# A nanobody against a halobacterial DUF4440 domain-containing protein

The starting design is a nanobody that sits across two loops and the adjoining helices of its target, a DUF4440 domain-containing protein from Halobacteria.

Target sequence: MPSHATCRREIESLHAFFVDWYTGQATANAYDRVERALGADFEMVTPDGERREYAAVVDAIRNRYADREPGTFDIEIRNVETRYANDDCRLLRYEEWQETPDGTTGRVSTVLFEEDPDAPGDVVWRDLHETWLDGPDSDQA

Starting nanobody: DVQLQASGGGSVQAGGSLRLSCVASQNISIFNAMGWYRQVPGSQRERVALIFREMTQYAGSVEGRFTISRDNAKNSIYLQMNNLKPEDSAVYYCRALTKFSYWGQGTQVTVSS

Folding the sequences together gives this model.
């Protein structure tokens, strides 16, 4: 059973890696961190509603190395909560808050992890669904 | 500190070629990455090409036409620009990245129809 603490550490660790990757602080060999973290059948839905499979996600992240200036991009993970768990998997909800020169954006995410002792965090990302916290349909002022 | 000198800009007809050079004041092996960016007045600076260890990355609009390269002995990177189009006209900047980002002064590229 993948523990809550193991899953939380993987969420935090992978997002710390994204900060290093997008600001050019990661080394080239570190990129296999993403490839090893995602399950072979991984799929996500982006906050804009796009479905992406393993290869597209890996390529998109790879193409964003050093996309941000150092010191101008940060990610904070908040409110990690288990929603379901069994012997093989854990479903969690959490918030991802990104800070950029243009301000702060937030998304809420639901993730399914499967246990995998060969993965960097002992779990693989199986499925991910992201939603904007302040969505585009906000004319309800 | 790190100084970057970009050169090789100029005017060329559409379909022509130019080669940009960027010379660093320090050994370029210390940088995590080096690259070329471009900017037209009133727009944000856009990444054109990046060299990062043994990897290269290109903007989709230039892939297949531009080639970034590195010469460690000359502390330089280059951008070979082939089959130039009017939309490639911009000021081109080189960048070197450690824990800080260093930028060269720009070199103007102008492509006429």
């Amino acid at each position: 059973m993948p523990s809550h603490a193991t899953c939380r550490r993987e969420i935090e660790s992978l997002h710390a890696f994204f900060v290093d990757w997008y600001t050019g602080q990661a080394t080239a060999n570190a990129y296999d961190r993403v490839e090893r973290a995602l399950g072979a059948d991984f799929e996500m839905v982006t906050p804009d509603g796009e479905r992406r499979e393993y290869a597209a996600v890996v390529d998109a992240i790879r193409n964003r190395y050093a996309d941000r200036e150092p010191g101008t991009f940060d990610i904070e993970i908040r409110n990690v909560e288990t929603r379901y768990a069994n012997d093989d998997c854990r479903l969690l909800r959490y918030e991802e808050w990104q800070e950029t020169p243009d301000g702060t954006t937030g998304r809420v995410s639901t993730v399914l992890f499967e246990e995998d002792p060969d993965a960097p965090g002992d779990v693989v990302w199986r499925d991910l669904h992201e939603t904007w916290l302040d969505g585009p349909d906000s004319d309800q002022a | 500190d790190v100084q970057l000198q970009a050169s090789g800009g100029g005017s060329v007809q559409a379909g022509g070629s130019l080669r940009l050079s960027c010379v660093a004041s320090q050994n370029i092996s210390i940088f995590n990455a080096m690259g070329w960016y471009r900017q037209v007045p009133g727009s944000q600076r856009e990444r054109v090409a990046l060299i990062f260890r043994e990897m290269t990355q290109y903007a989709g609009s230039v892939e297949g036409r531009f080639t970034i390269s590195r010469d460690n002995a000359k502390n330089s990177i280059y951008l070979q620009m082939n089959n130039l189009k009017p939309e490639d006209s911009a000021v081109y900047y080189c960048r070197a990245l450690t824990k800080f980002s260093y930028w060269g002064q720009g070199t103007q590229v102008t492509v006429s129809s």

Numbering is sequential along each chain and follows no antibody scheme. The binder's CDR2 gathers around target Tyr65, with Leu50 and Phe52 against it and Met55 and Gln57 beside target Arg62. Binder Asn32, Arg47 and Arg95 hydrogen-bond to the target backbone, while binder Arg95, Ser101 and Trp103 converge on target Glu69. In CDR3, Leu97 lies against target Gly24 and Pro70.

The structures and binding outcomes are all predictions, with no experiments behind them. Every mutation is in the binder, and each variant is built on and compared with the reference, the best design up to that point.

1. Thr98Lys is predicted to weaken binding greatly. Thr98, in CDR3, hydrogen-bonds through its backbone to target Gln25. Lysine could in principle keep that bond, but the variant cannot be placed reliably on the target, so there are no new contacts to explain the loss.

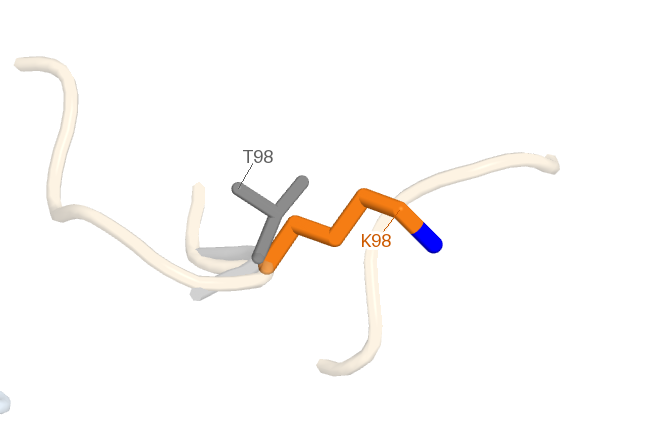
Thr98Lys overlaid on the reference pose, with the old side chain gray and the new one orange; target residues, blue in the close-ups, are too distant to appear. These views use one predicted model apiece and draw its polar contacts as dashes; the discussion ignores those that don't recur across predictions.

2. Arg95Lys comes out far behind in the prediction. This CDR3 arginine forms a salt bridge with target Glu69 and hydrogen-bonds to the backbone of target Ala66 and Arg68. Lysine keeps the charge but lacks the broad, flat guanidinium group, which suggests that charge alone is insufficient here. Without a trustworthy pose for the variant, that remains an inference.

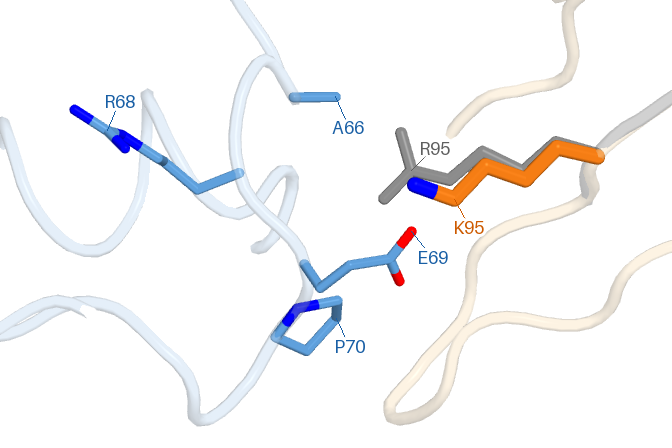
Arg95Lys overlaid on the reference pose, with target Ala66, Arg68, Glu69 and Pro70.

3. Ala33Val is much less likely to bind, by the model. Ala33, in CDR1, only grazes target Tyr65. A branched side chain may crowd that residue or the binder's own loops, though the variant finds no dependable placement in which to check this.

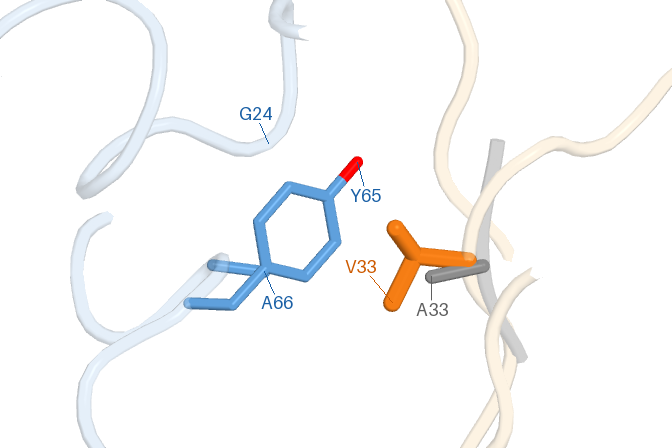
Ala33Val overlaid on the reference pose, near target Gly24, Tyr65 and Ala66.

4. Leu97Val is predicted to strengthen binding and becomes the reference. The shorter CDR3 side chain stays against target Gly24 but lets go of Pro70, which binder Ser101 now touches. Binder Ala33 also settles against target Tyr65, and binder Arg47 gains a salt bridge to target Asp67. Trimming the side chain plausibly lets the surrounding surfaces come closer.

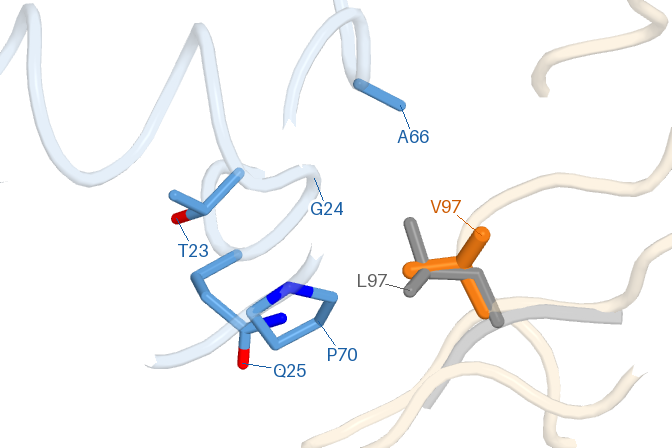
Leu97Val among target residues including Gly24, Gln25 and Pro70.

5. Phe52Ala comes out far ahead in the prediction and is carried forward with Val97. The CDR2 phenylalanine rests against target Trp21 and Tyr65, whereas alanine reaches only Tyr65. Binder Ala33 loses its contact with that tyrosine, but binder Met55 picks it up, and binder Arg53 meets target Asn29. The ring seems to have kept its neighbours from seating well, at a cost greater than its own contribution.

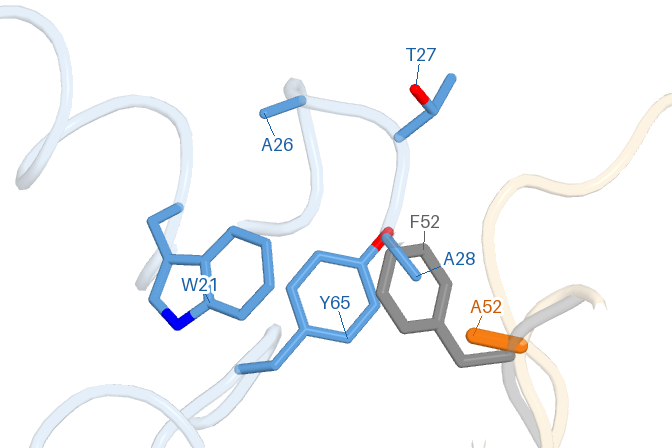
Phe52Ala with target residues including Trp21, Ala28 and Tyr65.

6. Ala52His is predicted to weaken binding sharply. Histidine still touches target Tyr65, but the preceding rearrangement reverses: binder Ala33 returns to the tyrosine, binder Met55 leaves it, and binder Arg53 parts from target Asn29. This supports the idea that a ring at position 52 obstructs the rest of CDR2.

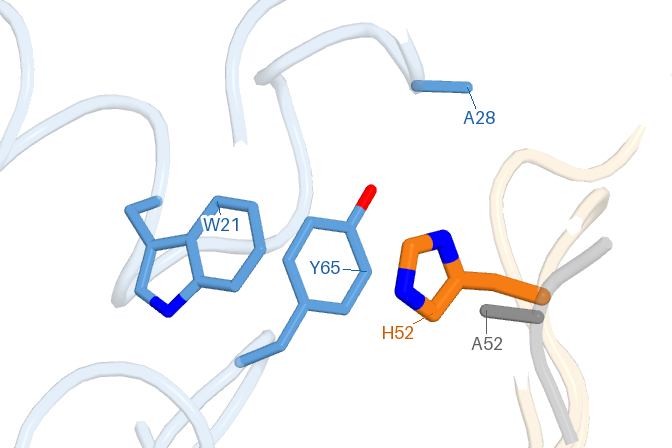
Ala52His beside target Trp21, Ala28 and Tyr65.

7. Asn32Phe leaves the nanobody far less likely to bind, by the model. The CDR1 asparagine hydrogen-bonds to the backbone of target Gly24, which a phenylalanine side chain cannot do. Either the missing bond or the added bulk could be responsible, and the variant's placement is too uncertain to tell which.

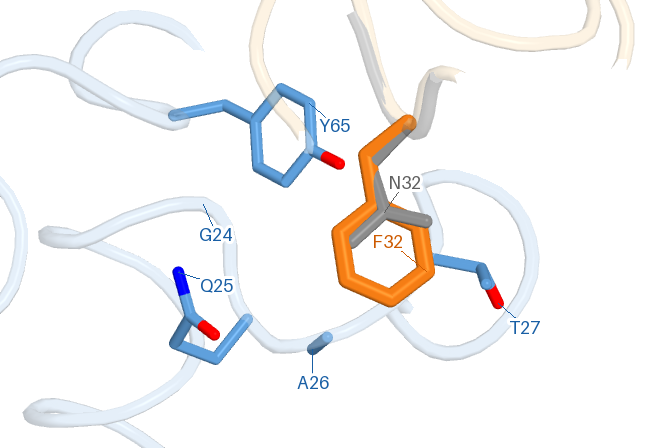
Asn32Phe overlaid on the reference pose, with target Gly24 to Thr27 and Tyr65.

8. Gln57Leu is more likely to bind, by the model, and joins Ala52 and Val97 in the reference. This CDR2 position gives up a hydrogen bond to the backbone of target Arg62 while staying against Asn63. Binder Met55 now reaches target Trp21, although binder Arg47 loses its salt bridge to target Asp67. Better nonpolar packing appears to outweigh the polar losses.

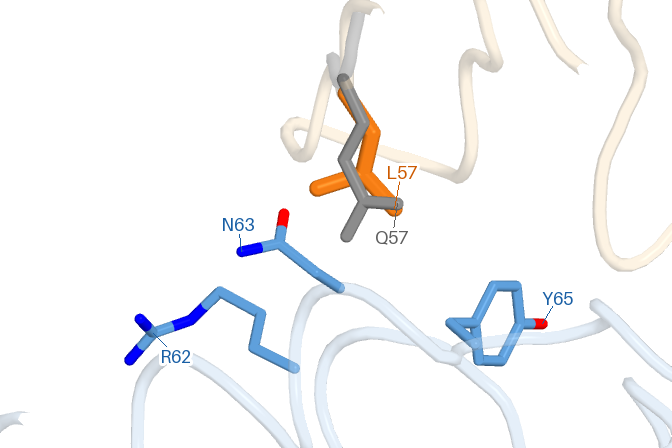
Gln57Leu beside target Arg62, Asn63 and Tyr65.

9. Ser101Gln comes out about level in the prediction, so serine stays. In CDR3, serine hydrogen-bonds to target Glu69 and touches Pro70; glutamine touches both without the bond. Glu69 also loses its salt bridge to binder Arg95 and its hydrogen bond to binder Trp103. These polar links may therefore matter less than their appearance suggests.

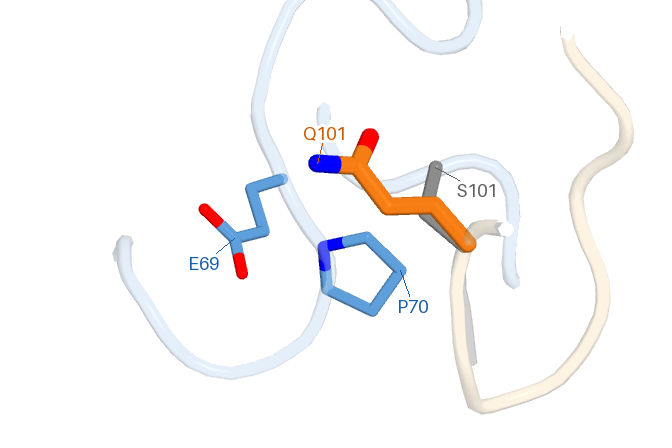
Ser101Gln next to target Glu69 and Pro70.

10. Thr98Asp leaves predicted binding essentially unchanged and is not kept. The backbone hydrogen bond to target Gln25 survives, as it needs no particular side chain. Binder Arg47 regains its salt bridge to target Asp67, while binder Arg53 slips off target Thr27. Since aspartate is tolerated where lysine is not, lysine's length or positive charge may be the difficulty.

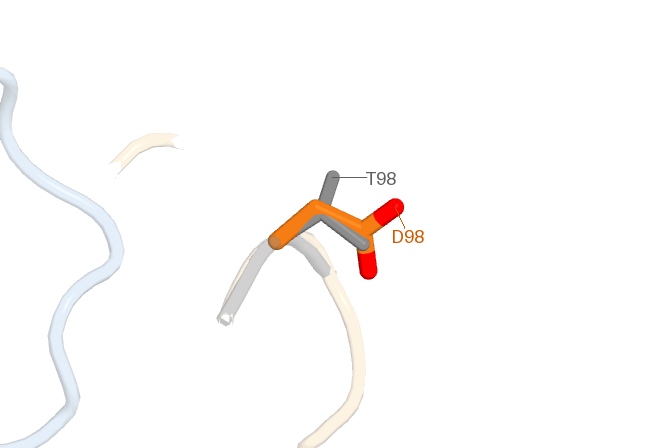
Thr98Asp, with no target residue near enough to be drawn.

11. Leu50Val falls behind the reference in the prediction. The shorter CDR2 residue still meets target Tyr65, binder Ala33 and Leu57 join it there, and binder Tyr37 hydrogen-bonds to the backbone of target Ala66. However, binder Arg53 loses target Thr27 and Asn29, and binder Arg95 loses its salt bridge. Closing in on the tyrosine may tilt the nanobody away from other parts of the site.

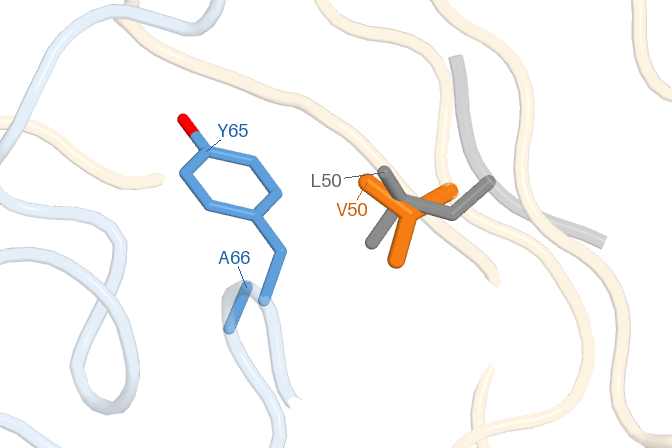
Leu50Val beside target Tyr65 and Ala66.

12. Arg95Trp is about as likely to bind as the reference, by the model, and arginine is retained. Tryptophan exchanges the salt bridge and backbone hydrogen bonds for contact with target Ala66, whose backbone now bonds to binder Arg47. Binder Val97 shifts from target Gly24 to Pro70, binder Ser101 leaves that proline, and binder Trp103 loses its bond to target Glu69. A positive charge thus looks dispensable. Arginine and tryptophan share a flat surface that lysine lacks, though lysine was tested on an earlier reference.

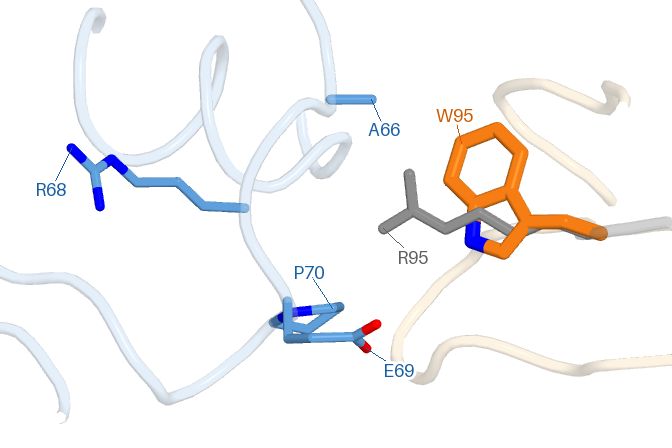
Arg95Trp with target Ala66, Arg68, Glu69 and Pro70.

13. Leu57Arg is predicted to weaken binding. Where leucine simply leans on target Asn63, arginine hydrogen-bonds to it, but also brings its positive charge up against target Arg62. Binder Met55 meanwhile loses target Trp21 and Arg62. Repulsion and the disturbed methionine probably cost more than the new bond returns.

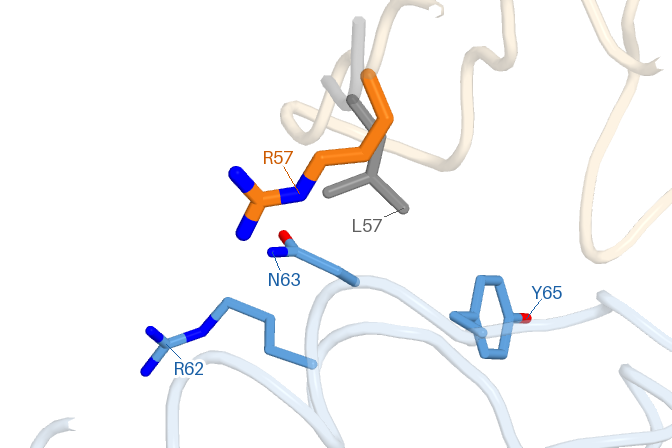
Leu57Arg beside target Arg62, Asn63 and Tyr65.

14. Ser101Arg drops far behind in the prediction. Arginine replaces serine's hydrogen bond to target Glu69 with a salt bridge and gives up target Pro70. Binder Arg95 loses its hold on the backbone of target Ala66 and Arg68, and binder Trp103 its bond to the glutamate. The backbone bonds may be the important loss: Ser101Gln preserves them, and Arg95Trp substitutes other contacts with that loop.

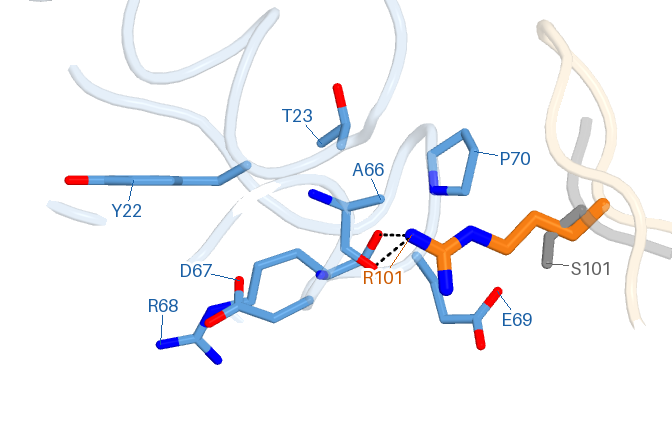
Ser101Arg with target Tyr22, Thr23 and Ala66 to Pro70.

15. Leu57Trp is less likely to bind, by the model. Tryptophan touches target Asn63 as leucine does, but binder Met55 comes away from target Trp21. Glutamine, arginine and tryptophan at position 57 all leave that contact unmade, so leucine's advantage may lie in how it positions the methionine.

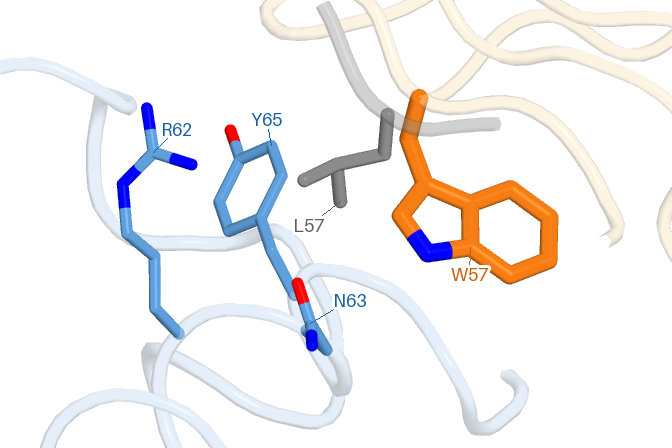
Leu57Trp beside target Arg62, Asn63 and Tyr65.

16. Ala52Asp is predicted to weaken binding by a wide margin. Aspartate touches target Ala28 instead of Tyr65. Binder Arg53 loses target Thr27 and Asn29, with binder Glu54 taking over the latter. A carboxylate is costly to strip of water and is probably ill suited to this largely nonpolar patch, even though it is smaller than a ring.

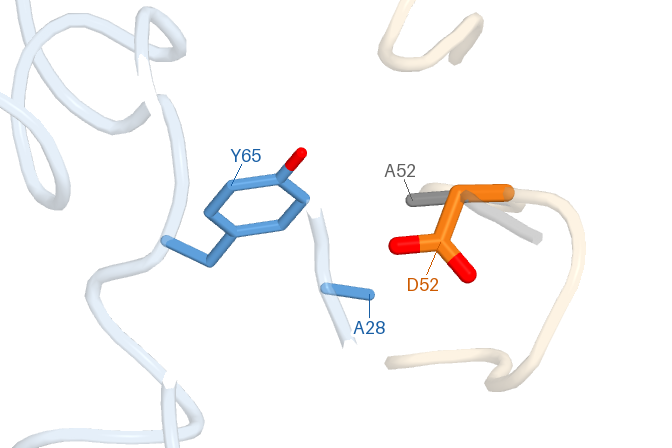
Ala52Asp next to target Ala28 and Tyr65.

17. Leu50Trp is far less likely to bind, by the model. The indole keeps contact with target Tyr65 and adds Ala66, while binder Arg53 loses target Thr27. These modest changes do not account for so large a drop. Crowding is plausible, and with valine also trailing, the position seems to suit leucine's intermediate size.

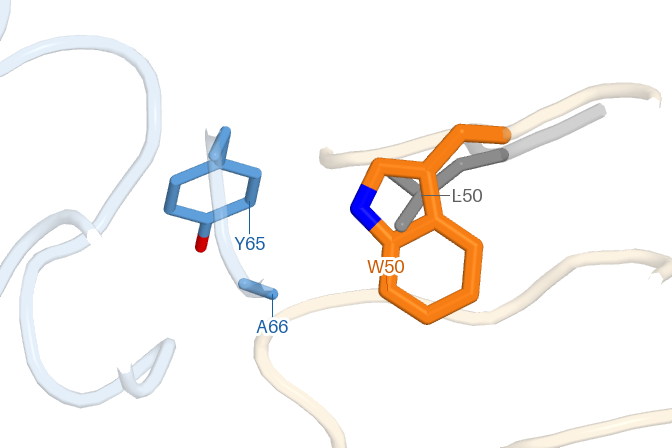
Leu50Trp beside target Tyr65 and Ala66.

The best design overall is variant 8, which carries Phe52Ala, Gln57Leu and Leu97Val. It comes out far ahead of the starting nanobody in the prediction, and its interface is modelled with confidence.

Final nanobody: DVQLQASGGGSVQAGGSLRLSCVASQNISIFNAMGWYRQVPGSQRERVALIAREMTLYAGSVEGRFTISRDNAKNSIYLQMNNLKPEDSAVYYCRAVTKFSYWGQGTQVTVSS

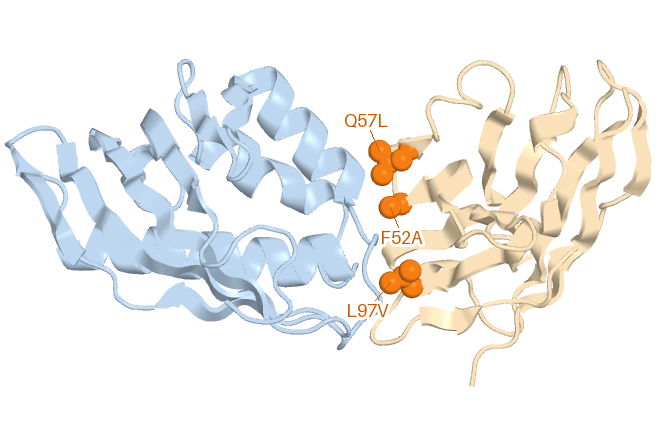
The final complex, with the target pale blue, the binder pale orange and the side chains that differ from the start as orange spheres.

The predictions favor a binder that fits closely around target Tyr65 with modest nonpolar side chains. On the binder, that means leucine at 50, alanine at 52 and leucine at 57. This combination leaves binder Met55 against target Trp21, Ala28, Arg62 and Tyr65, and binder Arg53 against target Thr27 and Asn29. Smaller residues are also favored at binder positions 33 and 97, alanine and valine respectively.

Around this core, the favored design keeps binder Asn32, Arg47 and Arg95 hydrogen-bonded to the target backbone, and binder Ser101 and Trp103 bonded to target Glu69. Binder position 95 accepts arginine or tryptophan, 98 threonine or aspartate, and 101 serine or glutamine. The roles of binder Arg47, Arg53, Met55 and Trp103 rest on contacts alone, since none was mutated.

The predictions argue against rings or an acidic group at 52, tryptophan at 50 or 57, valine at 33 or 50, phenylalanine at 32 and lysine at 95. They also disfavor new positive charges at 57, 98 and 101. On this surface, they tend to reward a side chain that lets its neighbours seat well over one that adds a contact of its own.